The starting design is a 65-residue minibinder, an opening loop followed by two helices, that lies against a largely helical patch of a bacterial PEP-utilising enzyme mobile domain-containing protein. The structures and binding outcomes described here all come from computation, and none is a measurement.

Target sequence: MGKFFGAPPPPSDEPGVLRGAAGSAGSVRGVARVVRSLADAQRLQPGEILVTETTAPAWTPLFASAAAVVTDTGGVLSHCAVVAREYMIPAVVGTAMATAVIPDGATIEVDGAAGVVRILAD

Starting binder sequence: PFRIEKLSPKFRKRFMRLLRIYFYIASLIEKFAEEDEDNEEIAEYLLDYLLYIFERLAAYIFKNQ

In silico complex, binder last:
């Protein structure tokens, strides 16, 4: 039952690692698609990971094809976190800087339970 | 919820076309909202109806595959 068997890990200084809140459990590796507007949303291909500032109800249809979601803002009760749990895909929310740091098209790993996103070098 | 991997390839293609249409229309509504602050409330109303219509059409696709 205990989620913590020790202190939570400190914020990472490690290059290519972002931390946020555990929005929705699960782990997946995929191509990041940094989406900044509804006009831009069509760029997300099935199985890609949606990386955006925030989500709202109008963004819900993207969750049909996204492999995971990463947001700059929001917490565990945000629209993104609630919808990601409903669609059973991993999500890390409230990273502050995901849209600024994650290169569009980069391969990333999303660990929704740990609240960690890793930018992978390939 | 409407997960694309639950669809056969034929119906997946149809759903993806519906999704592209949805976001095209949503982007026009977003542009409308950006043109004038007075349009923002109307745009929110339009987006709510657009989402409602999308969900009904998606449900039809998922039910009838």
């Amino acid at each position: 039952m205990g989620k913590f068997f020790g202190a939570p890990p400190p914020p990472s200084d490690e290059p290519g690692v972002l931390r946020g809140a555990a929005g929705s459990a699960g782990s997946v590796r995929g191509v990041a698609r940094v989406v900044r507007s509804l006009a831009d949303a069509q760029r997300l291909q099935p199985g890609e990971i949606l990386v955006t500032e925030t989500t709202a109800p109008a963004w819900t249809p993207l969750f049909a094809s996204a492999a995971a979601v990463v947001t700059d803002t929001g917490g565990v009760l945000s629209h993104c976190a609630v919808v990601a749990r409903e669609y059973m895909i991993p999500a890390v929310v409230g990273t502050a800087m995901a849209t600024a740091v994650i290169p569009d098209g980069a391969t990333i790993e999303v660990d929704g339970a740990a609240g960690v996103v890793r930018i992978l070098a390939d | 919820p409407f997960r694309i991997e639950k669809l056969s390839p034929k119906f997946r293609k149809r759903f993806m076309r519906l999704l592209r249409i949805y976001f095209y229309i949503a982007s026009l509504i977003e542009k409308f909202a950006e043109e004038d602050e007075d349009n923002e409330e109307i745009a929110e109303y339009l987006l709510d109806y657009l989402l409602y219509i999308f969900e009904r059409l998606a449900a039809y696709i998922f039910k009838n595959q």

The binder's loop runs past the target's P46, A64, S65, E86 and Y87. Its first helix sets F23 among the target's L38, A41, Q42, P61 and L62, while its second brings L47, L51 and F54 to the surface around target P57, A58 and P61. Each candidate carries one or two swaps in the binder and is compared with the incumbent, the best design so far.

## Positions 33 and 34

What do A33G and E34K do in the first helix? Predicted affinity is higher, and the candidate becomes the incumbent. Neither position keeps in contact with the target, before or after, so contacts do not explain the gain. Reversing a charge or adding backbone flexibility could each act indirectly.

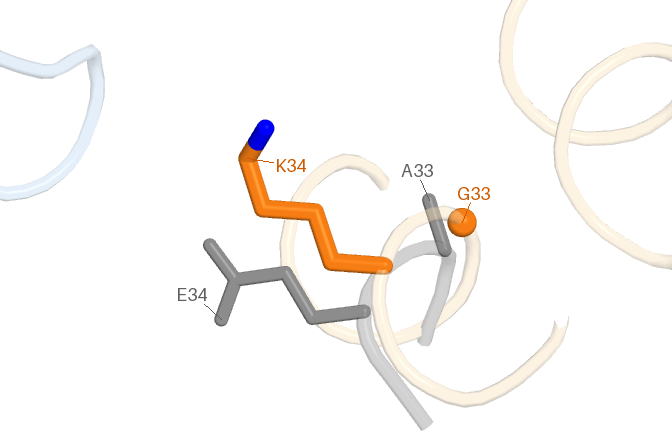
A33G and E34K, with no target residue near enough to draw; close-ups show old side chains in gray, new ones in orange and target residues in blue. Here and below, any dashes link polar atoms that lie close in one sampled model; the discussion ignores those that don't recur across predictions.

## Positions 47 and 51

How does the second helix take L47V and L51A? The pair is predicted to impair binding severely and is dropped. V47 still meets the target's A58, but A51 cannot reach the target's P57 and P61 as leucine did. Losing that nonpolar cover is a likely cost, though the swaps are not tested apart.

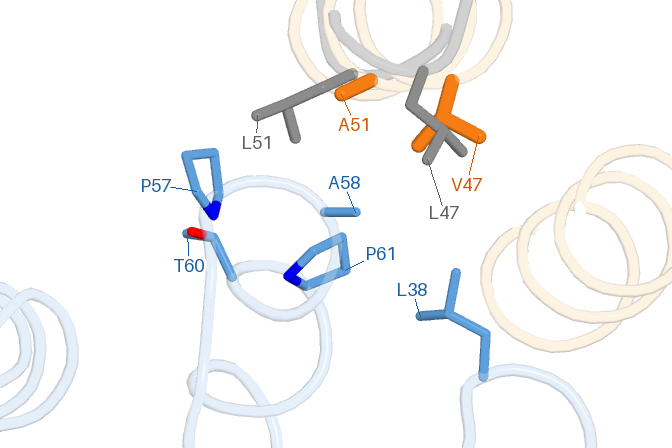
L47V and L51A beside target L38, P57, A58, T60 and P61.

## Position 4

What happens with I4R in the loop? The candidate underperforms badly in silico. I4 rests against the target's P46, A64 and S65, and its backbone hydrogen-bonds to that of A64. With arginine, the model finds no reliable placement for the binder, suggesting that a long, charged side chain suits this mostly nonpolar spot poorly.

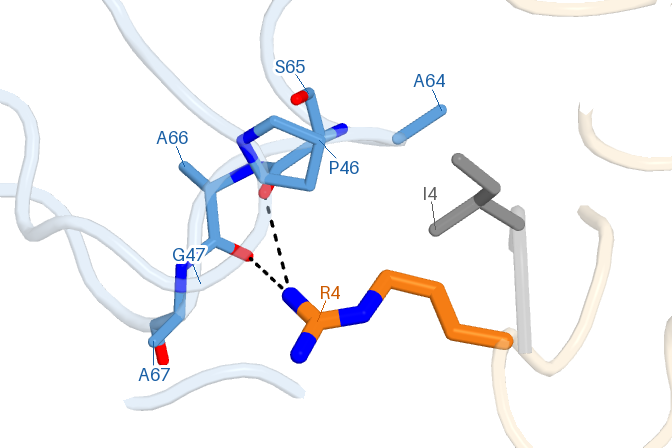
I4R near target P46, A64, S65 and A66.

## Positions 28 and 39

Where do L28K and N39K, one in each helix, lead? They are predicted to stabilize the complex, and both are carried forward. Neither lysine engages the target, nor did the residues they replace. The binder's I4 loses its nonpolar contact with target A64 but keeps the hydrogen bond, which hardly explains a gain. Added positive charge may help, since the target is acidic overall.

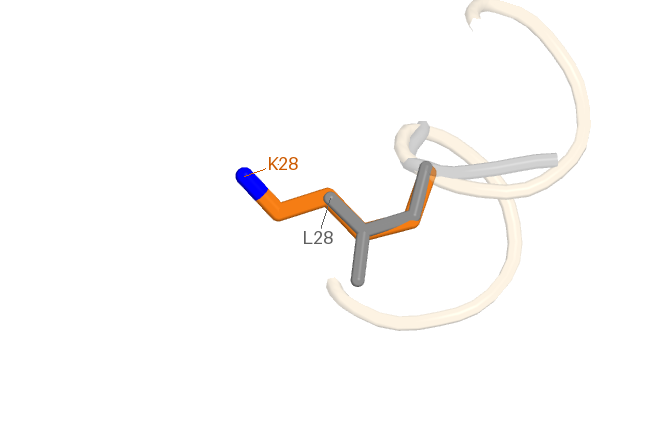
L28K, with no target residue close enough to show.

## Positions 1 and 3

How does the loop respond to P1Y and R3I? Predicted affinity is far lower, so the incumbent stays. R3 hydrogen-bonds to the backbone of target F63, A64 and A66 and leans on A64 and Y87. Isoleucine has no side-chain donors and loses all of this, while Y1 keeps target E86 but lets go of Y87. New contacts from binder R20 to target Q42 and binder S27 to target L38 do not compensate. The lost hydrogen bonds are the likeliest cause.

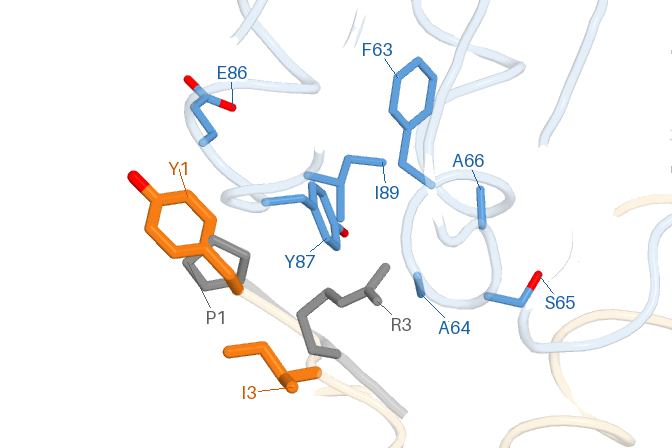
P1Y and R3I with target F63, A64, A66, E86 and Y87.

## Positions 4 and 27

What follows from I4M with S27D? This candidate underperforms in silico and is set aside. M4 retains the target's P46 and S65 and the backbone bond to A64, and D27 touches target A39 as serine did. The contacts leave the loss unexplained, though methionine's flexibility or a carboxylate against a nonpolar alanine could be costly.

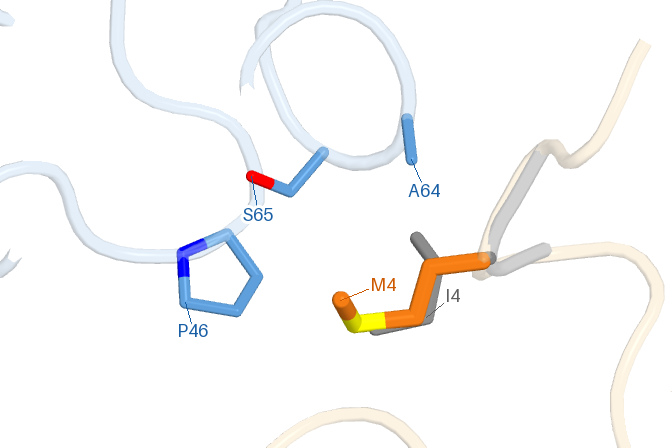
I4M next to target P46, A64 and S65.

## Positions 2 and 59

Do F2Y and A59E make a difference? They are predicted to destabilize the complex and are not kept. Either aromatic ring at loop position 2 only grazes the target's A64 and Y87, and position 59, in the second helix, stays clear of the target. No change in contact accounts for the result.

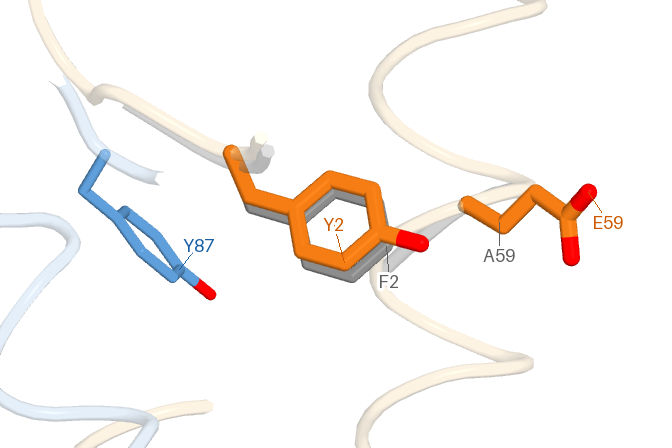
F2Y and A59E, with target Y87.

## Positions 1 and 24

What about P1I together with Y24L? Predicted affinity is lower, and the incumbent holds. I1 meets target E86 and Y87 as proline did, and L24, like the tyrosine, just brushes target Q42. Elsewhere, binder S27 gains target L38 while binder F23 loses Q42. A small shift of the first helix, or the loss of proline's rigidity, may be responsible.

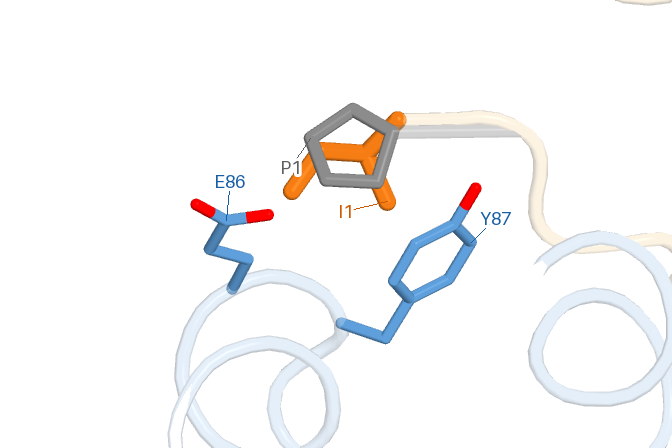
P1I alongside target E86 and Y87.

## Position 63

Does K63A, near the end of the second helix, matter? Predicted affinity is essentially unchanged, and the swap is not adopted. Neither lysine nor alanine engages the target here, so not every positive charge seems to count.

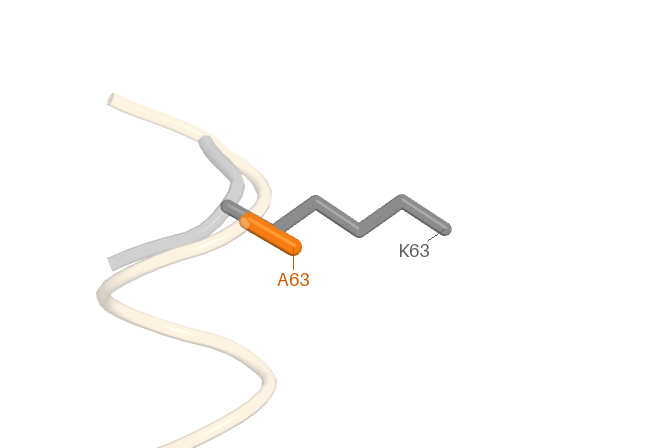
K63A, with no target residue in drawing range.

## Position 20

What does R20G do in the first helix? The candidate performs about level with the incumbent in silico, and arginine stays. Both residues only skim the target's Q42, so in this pose the long side chain appears to contribute little.

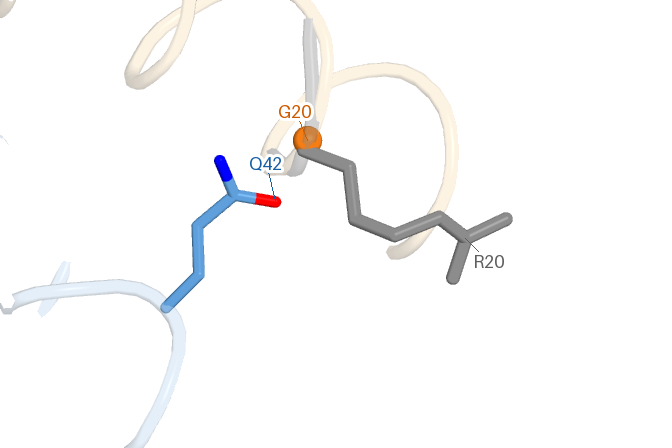
R20G near target Q42.

## Positions 15 and 22

How does the first helix fare with F15V and Y22D? The swaps are predicted to impair binding drastically and are discarded. In the incumbent, F15 covers the target's A64, while Y22 lies against target P61 and hydrogen-bonds to the backbone of A58. The candidate cannot be placed with confidence. Removing both rings and bringing a charge to a nonpolar surface plausibly explains this, but the blame cannot be divided.

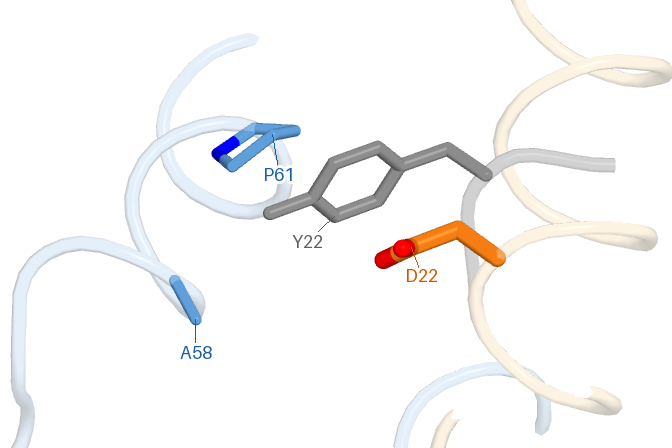
Y22D with target A58 and P61, the candidate overlaid on the earlier design's pose.

## Position 41

What comes of E41Y in the second helix? Predicted binding is about the same, so the incumbent remains. Glutamate and tyrosine both stay off the target, and an aromatic ring seems to offer little without a surface to cover.

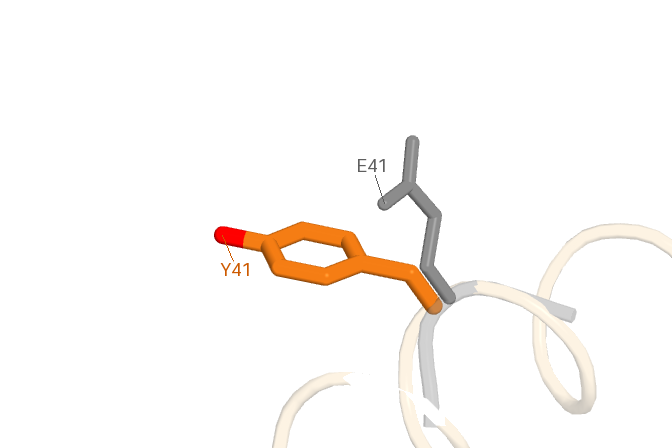
E41Y, with no target residue nearby to draw.

## Positions 16 and 23

What is the effect of M16F and F23H? Predicted affinity is much lower, and neither is kept. The incumbent's M16 touches target P46, and its F23 nestles among target L38, A41, Q42, P61 and L62. With the swaps, no dependable pose emerges. A smaller, polar histidine probably fits that greasy hollow poorly, although a rigid ring at position 16 might also crowd the interface.

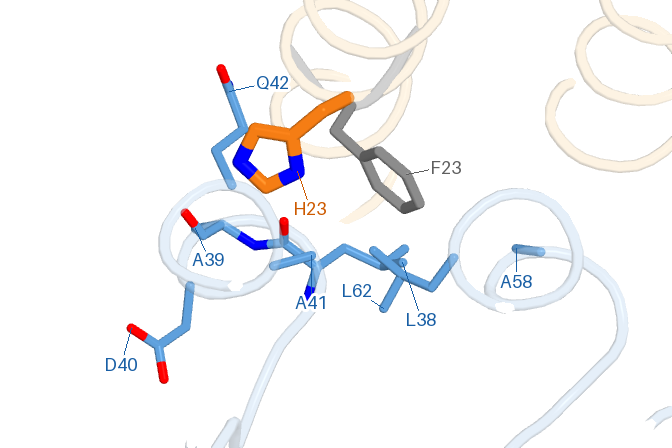
F23H among target L38, A41, Q42 and L62, the candidate overlaid on the earlier design's pose.

## Positions 1 and 22

How do P1A and Y22F compare with the incumbent? They underperform in silico and are left behind. F22 rests on the target's A58 and P61 but lacks the hydroxyl that bonded to the A58 backbone. A1 keeps target Y87 and loses E86. Either loss could outweigh the contact that binder R20 gains with target Q42.

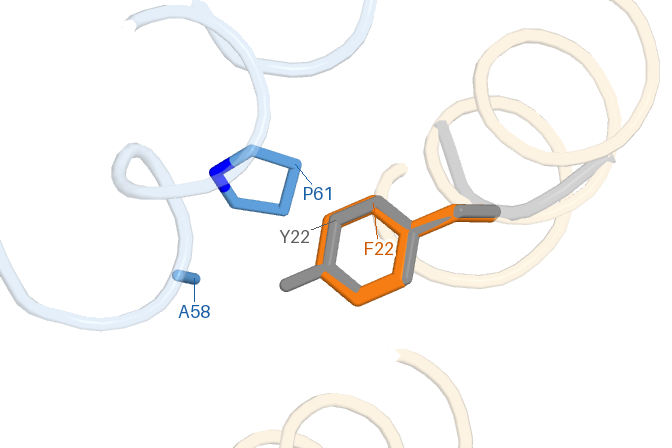
Y22F against target A58 and P61.

## Position 27

What does S27G bring to the first helix? It is predicted to improve binding and joins the incumbent. Serine pressed against the target's A39, whereas glycine only lightly meets A39 and L38. Binder A26 now contacts target L38, and binder R20 settles against target Q42, hydrogen-bonding to it through its own backbone. Removing the side chain seems to let the helix sit closer.

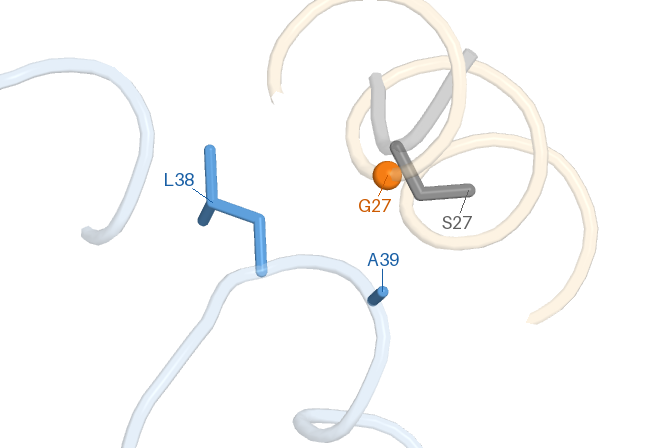
S27G facing target L38 and A39.

## Positions 27 and 54

How do G27V and F54A turn out? They are predicted to destabilize the complex greatly, so the incumbent stands. V27 makes fuller contact with target L38 and A39, but binder R20 parts from target Q42 and binder A26 from L38, as if valine props the helix away. A54 also gives up phenylalanine's hold on target P61, and a new contact from binder L51 to target T60 does not make up for it. Both swaps may contribute.

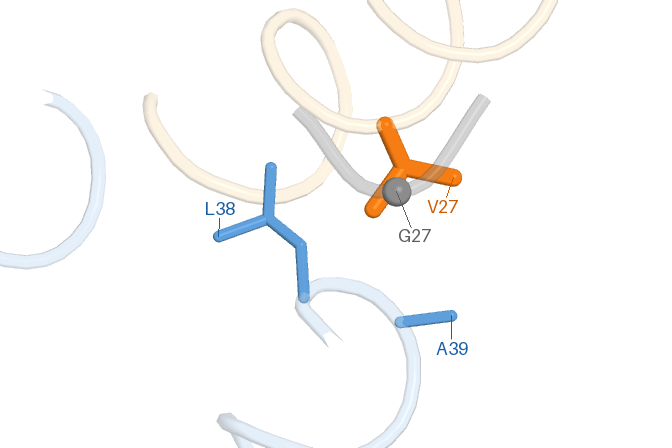
G27V facing target L38 and A39.

## Positions 20 and 26

What happens with R20N and A26V? The candidate falls far short of the incumbent in silico and is not kept. N20 preserves the backbone hydrogen bond to target Q42 but loses the packing against it. V26 still meets target L38, yet binder E30 loses its contacts with target S37 and L38, including a hydrogen bond to the L38 backbone. Valine's bulk may be wedging the helix outward, though this pair does not isolate it.

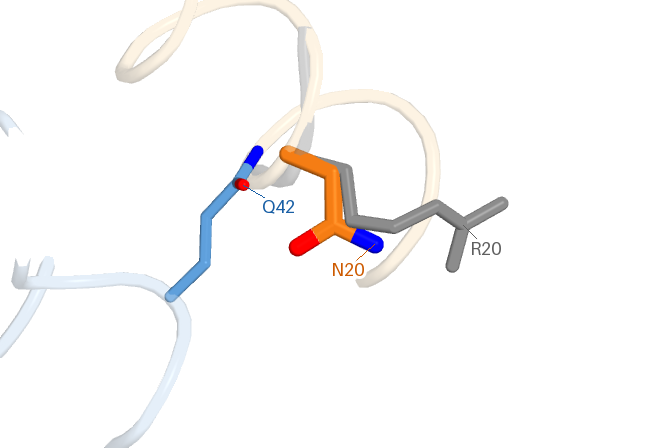
R20N beside target Q42.

## The resulting design

The best design combines S27G, L28K, A33G, E34K and N39K, and its predicted affinity is far higher than that of the start, with a confidently modelled interface.

Final binder sequence: PFRIEKLSPKFRKRFMRLLRIYFYIAGKIEKFGKEDEDKEEIAEYLLDYLLYIFERLAAYIFKNQ

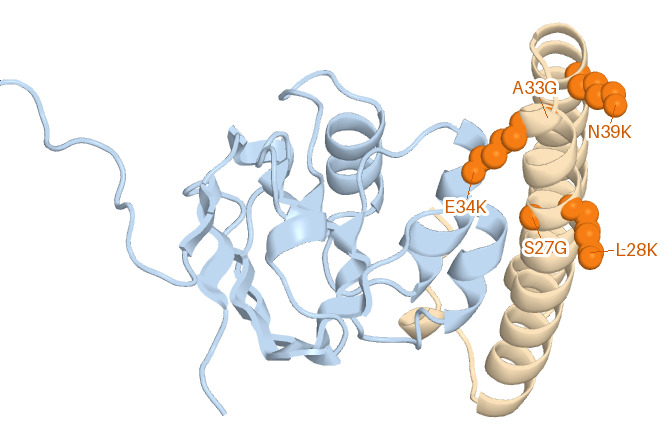
The final complex, with the target in pale blue, the binder in pale orange and the side chains that differ from the start as orange spheres.

## What this target wants

The predictions favor generous nonpolar cover around the target's L38, P57, P61 and L62, supplied by binder F23, L47, L51 and F54, with L19 alongside. Nearby, binder I4, F15 and M16 cover the target's P46 and A64 region. Much of this evidence comes from paired swaps, so individual contributions remain uncertain.

They also favor side chains that hydrogen-bond to the target's backbone: binder R3 to F63, A64 and A66, binder Y22 to A58, and binder E30 to L38 and A39. Where the first helix passes target L38 and A39, small residues do best, with glycine at 27 and probably alanine at 26. Candidates that replace the binder's P1 all fare worse, though each carries another swap. Lysines at binder positions 28, 34 and 39 accompany predicted gains without direct contact.

The changes to avoid, on these predictions, are charge at binder position 4, smaller or more polar replacements for the main hydrophobic residues, loss of the hydrogen-bonding groups at 3 and 22, and added bulk at 26 or 27.